# Design review: a nanobody against Rhodoferax koreense cellulose synthase

Target, cellulose synthase (possibly a single domain): MQSLIQIFKLDEVKKGIAKKTGNPYEIHTAQAALIDENGQIDTVGVLDIPPALREKVQPGLYAGSFAMKTNFQSGRIESVLTGLVPHVVRAAPPAPSTPAAKA

Starting nanobody: QVQLVESGGGLVQAGGSLRLSCAASGFTISSYNAWWYRQAPGKEREWVAAINSGDGSTWYADSVKGRFTISRDNAKNTVYLQMNSLKPEDTAVYYCNVFRLDDSGKVSQYWGQGTQVTVSA

The two are predicted to dock like this:
């Protein structure tokens, strides 16, 4: 279902050339915390950001959607982020680089 | 009326230590997850440390691991950030933020006003 995700920082895009194919690639990640169904921090780490979602991502709190997909290189079924919707928060003083900084 | 107030900042020499406090009034801090953030002049705010509302598990940014410790004292309704081995690059305004889910599943969140930490070479 949906999970709460606190995005702290969008990492600099890593670019390179795939050795086997010669094709360019990009790696998009963010530093993030996952919040469990009870509202507690479950874990903090690095979240892969699909390139299609990158323009939507700023530091802030989101409802995230995940789907199970096969990783083409490893063949493993893994959880992949498919959507981010900004989460409405109750009153606060000006927040760090959160949804209010979007344009 | 809900209030979250940071204190304990100041001027300190490199290699020194400070303990920041984040005191809550008007609500019970033990039911909230807590973050420390910091913001240096001309930079975006960055997170520093986190403690969850449950078992008190903690997480740290790589830049402060091994030097900073976040903790919570529920009897004093206060979250702390112990900062050791301070470096000039730790100079910033430090902010405390707390959040929880309310009964309707919405996030309730509060920020403090910040406390200045200045580390001289």
């Amino acid at each position: 279902m949906q999970s709460l995700i606190q995005i702290f920082k969008l990492d600099e895009v890593k670019k390179g050339i795939a050795k086997k194919t010669g094709n360019p690639y990009e790696i998009h990640t963010a530093q993030a915390a996952l919040i469990d169904e009870n509202g507690q921090i479950d874990t903090v780490g690095v979240l892969d950001i699909p390139p299609a979602l990158r323009e939507k991502v700023q530091p802030g709190l989101y409802a995230g959607s995940f789907a199970m997909k096969t990783n083409f290189q490893s063949g493993r079924i893994e959880s992949v982020l498919t959507g981010l919707v900004p989460h409405v928060v109750r009153a606060a003083p000006p927040a760090p680089s959160t949804p209010a900084a979007k344009a | 009326q809900v209030q979250l107030v940071e204190s304990g900042g100041g001027l300190v020499q490199a290699g020194g230590s400070l303990r920041l406090s984040c005191a809550a009034s008007g609500f019970t801090i033990s039911s909230y997850n807590a973050w420390w953030y910091r913001q240096a002049p001309g930079k975006e705010r960055e997170w520093v440390a986190a403690i969850n509302s449950g078992d008190g598990s903690t997480w740290y940014a790589d830049s402060v691991k091994g030097r900073f410790t976040i903790s919570r004292d529920n009897a004093k309704n206060t979250v702390y950030l112990q900062m050791n081995s301070l470096k000039p690059e730790d100079t910033a305004v430090y902010y405390c933020n707390v959040f929880r889910l309310d009964d309707s599943g919405k996030v309730s969140q509060y920020w403090g006003q910040g406390t200045q930490v200045t580390v001289s070479a």

The site combines target strands bearing Phe8, Ile35, Val44 and Leu61, a loop at Gly39 to Ile41, and a C-terminal stretch around Val89. Binder Trp35, Tyr37 and Trp47 surround target Phe8, CDR2 lies along the segment from Ile41 to Val44, and CDR3 reaches toward the C-terminal stretch. Numbering is sequential along each chain.

All structures and outcomes here come from computation, with no affinity measured. Each round substitutes binder residues in the reference, the best design so far, which changes only when a variant beats it.

## Round 1: CDR3

Val107 to Arg leaves predicted affinity about level, so Val stays. Val packs against target Leu61, His87 and Val89 and shares a backbone hydrogen bond with target Arg90. Arg keeps only the Leu61 and Val89 contacts, where its aliphatic stem may stand in for Val.

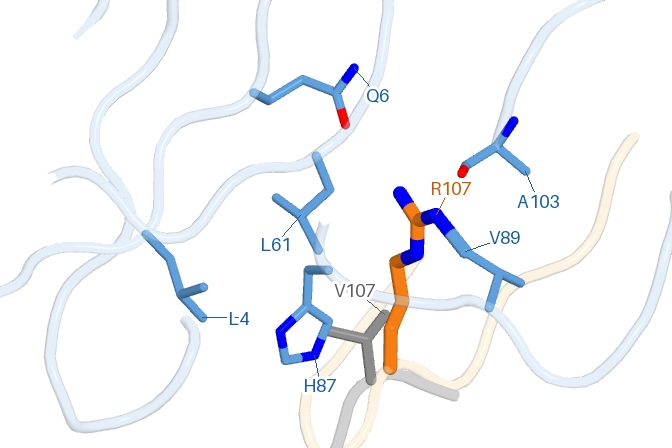
Val107 to Arg (old side chain gray, new orange) near target Leu61, His87 and Val89 (blue). The close-ups each come from a single predicted structure, whose polar contacts are dashed; only those that persist from model to model count as bonds in the text.

## Round 2: CDR2

Ser53 to Gln, Gly54 to Tyr and Trp59 to Ile are together predicted to be very damaging, leaving no reliable pose. Ser53 and Gly54 only graze target Gln40, while Trp59 covers target Ile41 through Val44. Crowding at the turn or losing that broad ring could be responsible.

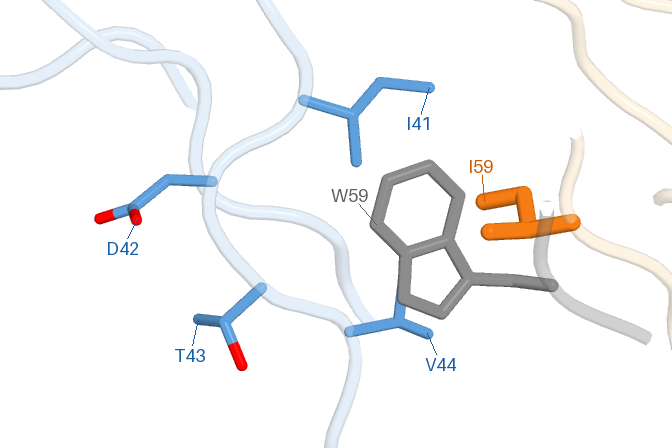
Trp59 to Ile beside target Ile41, Asp42, Thr43 and Val44.

## Round 3: CDR2 and CDR3

Ala50 to Leu, Asn52 to Thr and Val107 to Leu come out far behind in the prediction, and the binder cannot be placed with confidence. In the reference, Ala50 brushes target Ile41 and Asn52 hydrogen-bonds to its backbone. The shorter Thr may not reach, although either Leu could also crowd its neighbors.

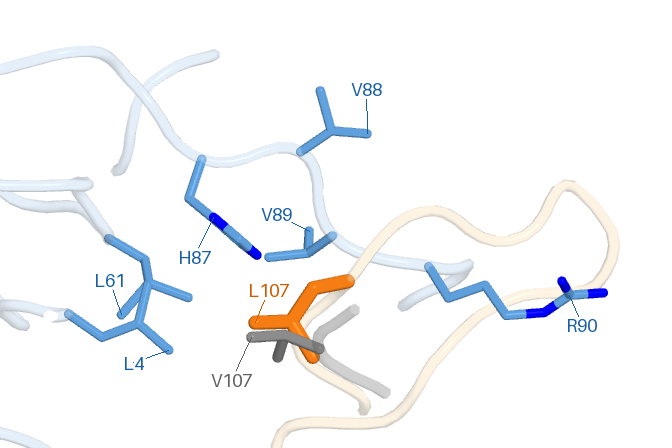
Val107 to Leu, overlaid on the reference pose, near target Leu61, His87 and Val89.

## Round 4: All three CDRs

With Trp35 to Gln, Asn52 to His and Phe99 to Ile, the modelled interaction gets much weaker and the pose is uncertain. Trp35 had spanned target Gln6, Phe8, Ala33 and Ile41, and Phe99 had rested on target Ile35. Removing both rings plausibly strips cover from this largely nonpolar surface, while His also disturbs the Asn52 position.

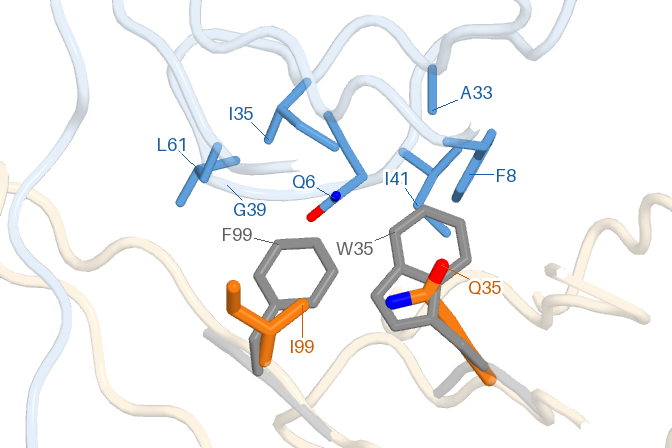
Trp35 to Gln and Phe99 to Ile, overlaid on the reference pose, near target Phe8, Ile35 and Ile41.

## Round 5: CDR3

Leu101 to Met is predicted to be tolerated, without gain, and Leu is retained. Leu touches target Leu4 and Gly39; Met trades Leu4 for Glu37, while binder Phe99 picks up target Leu61. A flexible hydrophobe of similar size seems to serve equally well.

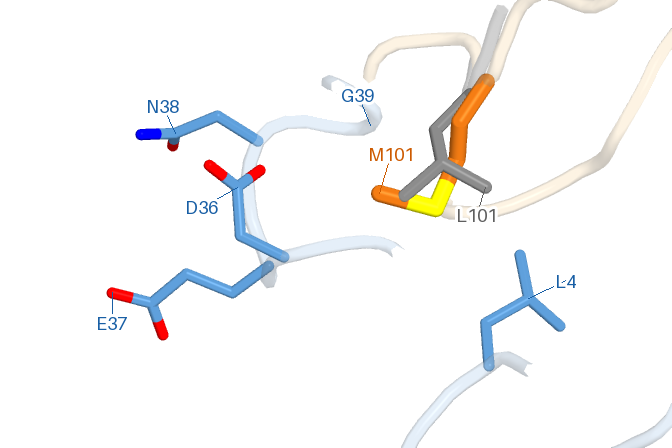
Leu101 to Met near target Leu4, Glu37 and Gly39.

## Round 6: CDR2 and CDR3

Predicted affinity is far lower with Asn52 to Leu, Phe99 to His and Gln109 to Tyr, and no dependable pose emerges. Leu cannot make the side-chain hydrogen bond to target Ile41, and His is a more polar partner for target Ile35. Gln109 had only skimmed target Val89 and Ala92. The individual effects cannot be separated.

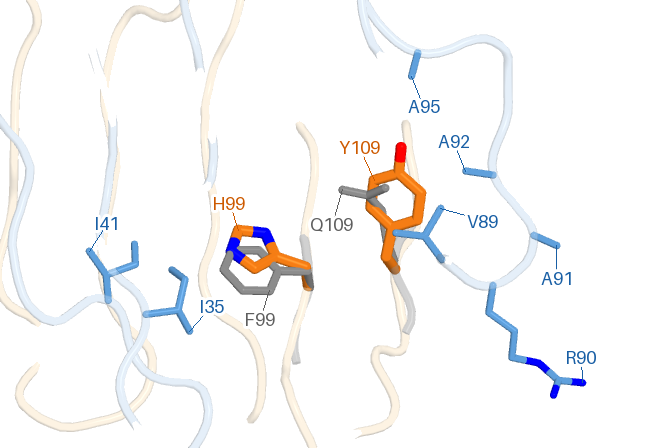
Gln109 to Tyr and Phe99 to His, overlaid on the reference pose, near target Ile35, Val89 and Ala92.

## Round 7: CDR3

Asp102 to Trp, Ser108 to Thr and Gln109 to Arg come out ahead in the prediction and form the new reference. Arg109 hydrogen-bonds to target Gln6, which the shorter Gln did not, and binder Ser53 gains a backbone hydrogen bond to target Gln40. Neither Trp102 nor Thr108 holds a steady contact here. Arg's reach is a plausible explanation, though it is not tested alone.

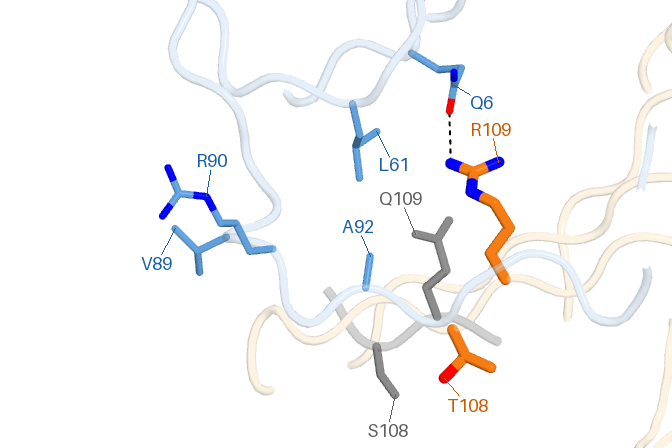
Gln109 to Arg and Ser108 to Thr near target Gln6, Val89 and Arg90.

## Round 8: CDR2

Trp59 to Tyr makes the modelled interaction stronger and is carried forward. Tyr gives up target Thr43 but still packs on Ile41 and Val44, and adds a hydrogen bond to the Ile41 backbone. An aromatic ring tipped with a hydroxyl appears to suit this mix of nonpolar side chains and exposed backbone.

The pose also shifts: binder Trp35 reaches target Ile35, binder Asn52 and Ser53 engage target Gln40 further, and binder Asn33 loses its packing on target Ile41.

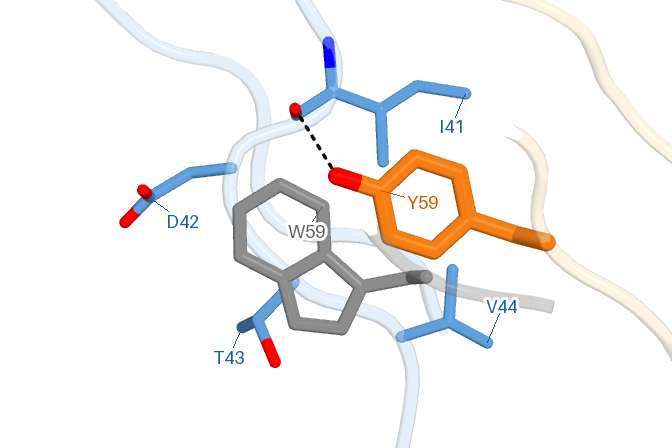
Trp59 to Tyr beside target Ile41, Thr43 and Val44.

## Round 9: CDR1

Predicted affinity is higher with Asn33 to Val, which joins the reference. A hydrogen bond to the target Gly39 backbone gives way to packing on target Gln40 and Ile41. Elsewhere, binder Phe99 gains target Gly39 and binder Gly54 loses its hydrogen bond to target Gln40. A compact nonpolar fit seems worth more here than the polar contact.

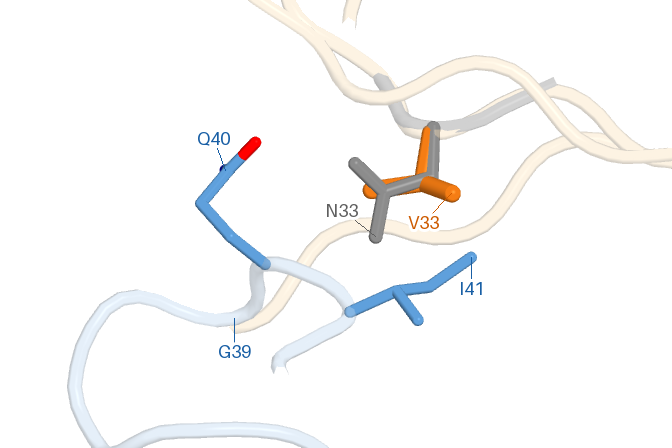
Asn33 to Val near target Gly39, Gln40 and Ile41, with the old binder overlaid on the new pose.

## Round 10: CDR2 and CDR3

Asn52 to His, Leu101 to Trp and Arg109 to Val are predicted to be highly damaging, with no trustworthy pose. The set replaces the side chains that hydrogen-bond to target Ile41 and Gln6 and adds bulk beside target Leu4 and Gly39. Any of these could contribute.

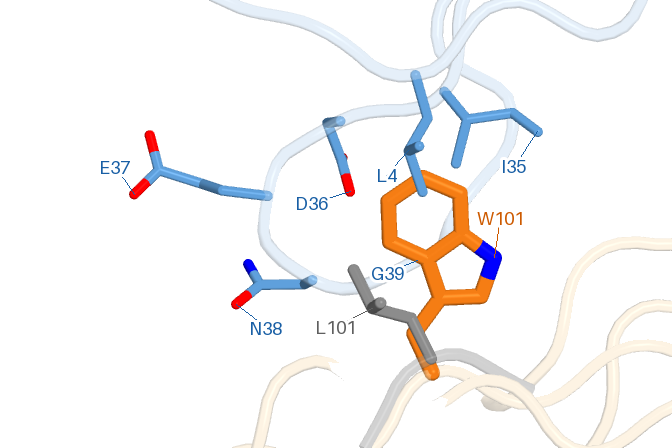
Leu101 to Trp, overlaid on the reference pose, near target Leu4 and the loop from Asp36 to Gly39.

## Round 11: CDR3

Phe99 to Tyr makes the modelled interaction weaker, so Phe stays. Both rings pack on target Ile35, Gly39 and Leu61, so the contacts do not explain the loss. One possibility is that the hydroxyl is buried without a partner, unlike that of binder Tyr59.

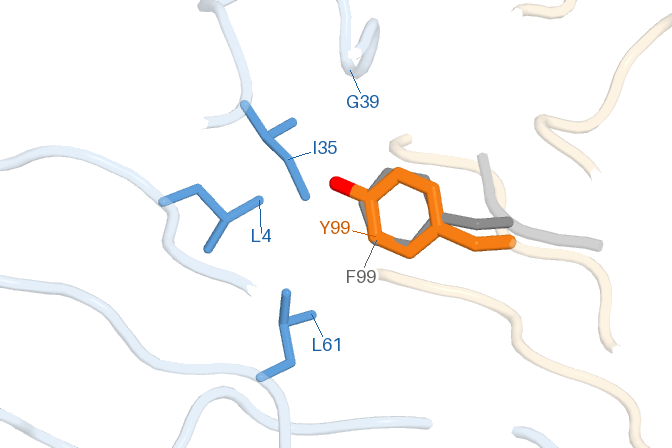
Phe99 to Tyr near target Ile35, Gly39 and Leu61.

## Round 12: CDR3

Phe99 to Arg, Leu101 to Arg and Thr108 to Asn fall far behind in the prediction, without a credible pose. Thr108 had only grazed target Arg90. The likelier cost is placing charges where Phe and Leu had covered target Leu4, Ile35 and Leu61.

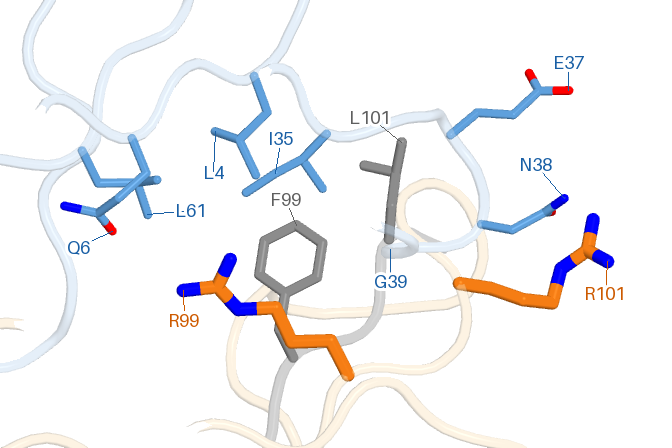
Phe99 to Arg and Leu101 to Arg near target Leu4, Ile35 and Leu61.

## Round 13: CDR2 and CDR3

Tyr59 to Val, Leu101 to Trp and Val107 to Ile lower predicted affinity sharply. Val59 still touches target Ile41 and Val44 but lacks the hydrogen bond. Trp101 adds target Asp36 and Glu37 to Leu's contacts, whereas Ile107 keeps only target His87. The pose shifts, and binder Trp35 loses target Gln6, Ala33 and Ile35. Extra contact at the rim apparently cannot make up for losses at the center.

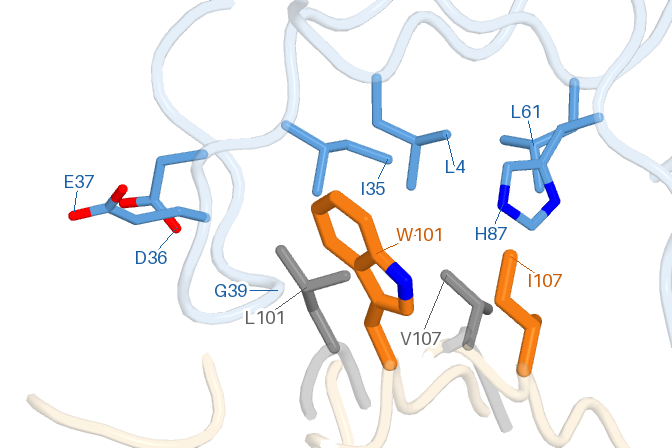
Leu101 to Trp and Val107 to Ile near target Leu4, Asp36, Glu37 and His87.

## Round 14: CDR3

The modelled interaction is much weaker with Phe99 to Leu, Leu101 to Pro and Tyr110 to Leu, and its geometry is unresolved. The smaller side chains may cover target Ile35, Leu4 and Ala92 less well, and Pro may distort CDR3.

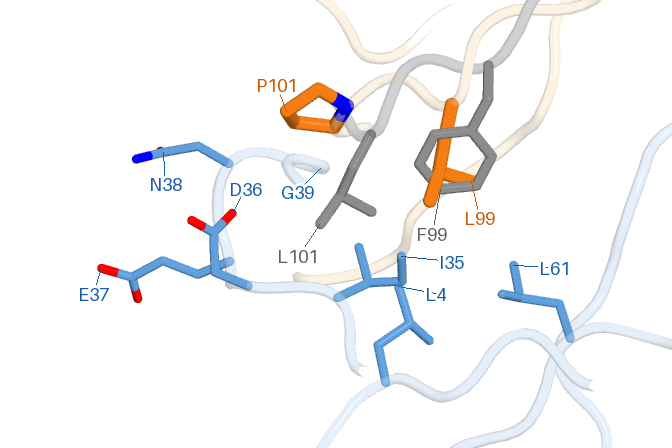
Phe99 to Leu and Leu101 to Pro near target Leu4, Ile35 and Gly39.

## Round 15: CDR2

Gly54 to Ala is about neutral in the prediction and is not adopted. Where Gly had no lasting contact, Ala packs on target Gln40 and hydrogen-bonds to it through the binder backbone. Binder Val107 meanwhile loses its bond to target Arg90, perhaps offsetting the gain.

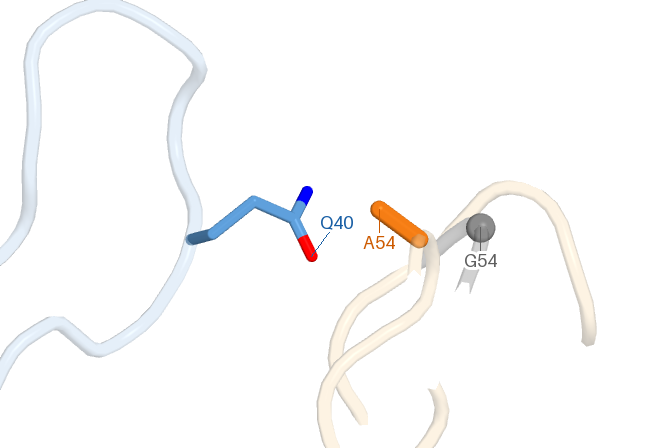
Gly54 to Ala beside target Gln40.

## Round 16: CDR3

Asp103 to Ser, Lys106 to Glu and Tyr110 to Ile are predicted to be advantageous, and all enter the reference. Glu106 forms a salt bridge with target Arg90, where Lys had no steady contact. Position 103 stays off the target, and Ile110 trades packing on target Ala92 for light contact with Ala91 and Pro93. Binder Val2 and Trp102 now pack on target Pro93, and binder Gly54 regains its bond to target Gln40. The charge reversal is an attractive explanation, but it is not isolated.

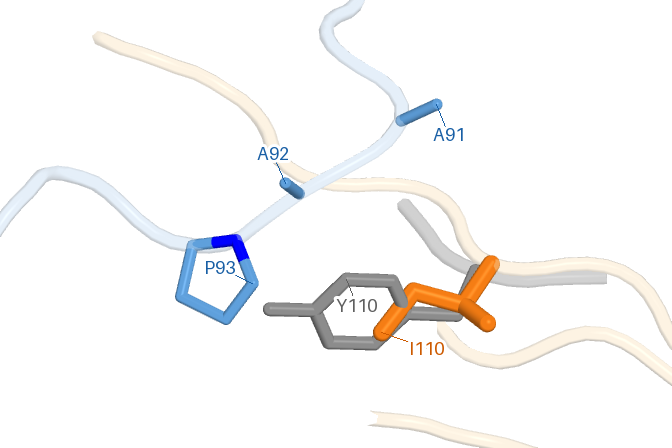
Tyr110 to Ile near target Ala91, Ala92 and Pro93.

## Round 17: CDR1 and CDR3

Val33 to Ala, Arg109 to Phe and Ile110 to Tyr come out far behind in the prediction. Ala loses the packing on target Gln40 and Ile41, and Phe loses the hydrogen bonds to target Gln6 and Arg90. The pose shifts, with Tyr110 meeting target Pro99 while binder Val2 and Trp102 leave target Pro93. Tyr110 was present in earlier references, which casts more suspicion on the other substitutions.

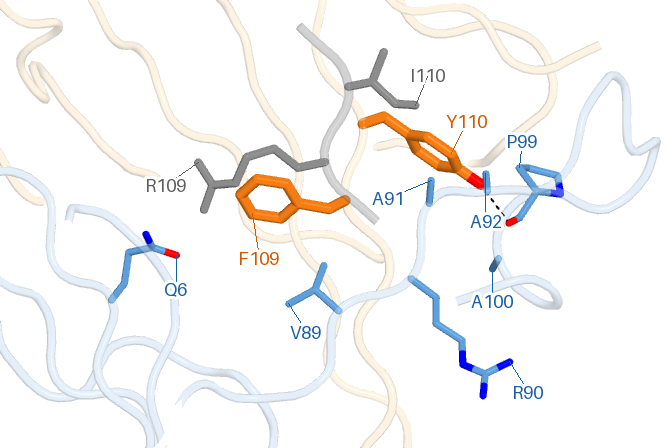
Arg109 to Phe and Ile110 to Tyr near target Gln6, Arg90 and Pro99.

## What this target wants

The best design, from round 16, is: QVQLVESGGGLVQAGGSLRLSCAASGFTISSYVAWWYRQAPGKEREWVAAINSGDGSTYYADSVKGRFTISRDNAKNTVYLQMNSLKPEDTAVYYCNVFRLWSSGEVTRIWGQGTQVTVSA

It carries Val33, Tyr59, Trp102, Ser103, Glu106, Thr108, Arg109 and Ile110. Its interface is confidently modelled, and its predicted affinity is far higher than that of the start.

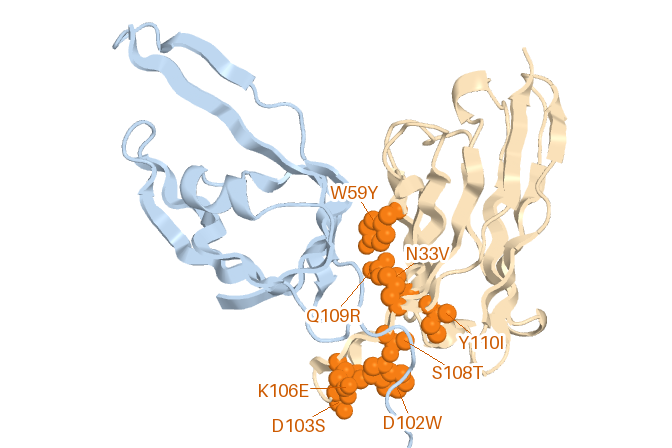
The final complex, with the target pale blue, the binder pale orange and side chains that differ from the start as orange spheres.

The predictions favor an aromatic center: binder Trp35, Tyr37 and Trp47 around target Phe8, and Phe99 over target Ile35 and Leu61. Beside it, binder position 101 suits a medium hydrophobe, and Val107 fits against target Leu61 and Val89, though Arg is tolerated there.

At target Gln40 and Ile41, they favor a compact nonpolar Val33, with Asn52 and Tyr59 hydrogen-bonding to the target backbone. Toward the C-terminal stretch, the preferred design has a long donor at 109 for target Gln6, an acid at 106 for target Arg90, and Trp102 on target Pro93 and Pro94, although these arrived in groups.

The clearest thing to avoid is a hydroxyl on the ring at 99. The predictions also disfavor combinations that replace Asn52 or Trp35, remove the ring at 59, or put charges at 99 and 101, though no single substitution in those sets can be blamed.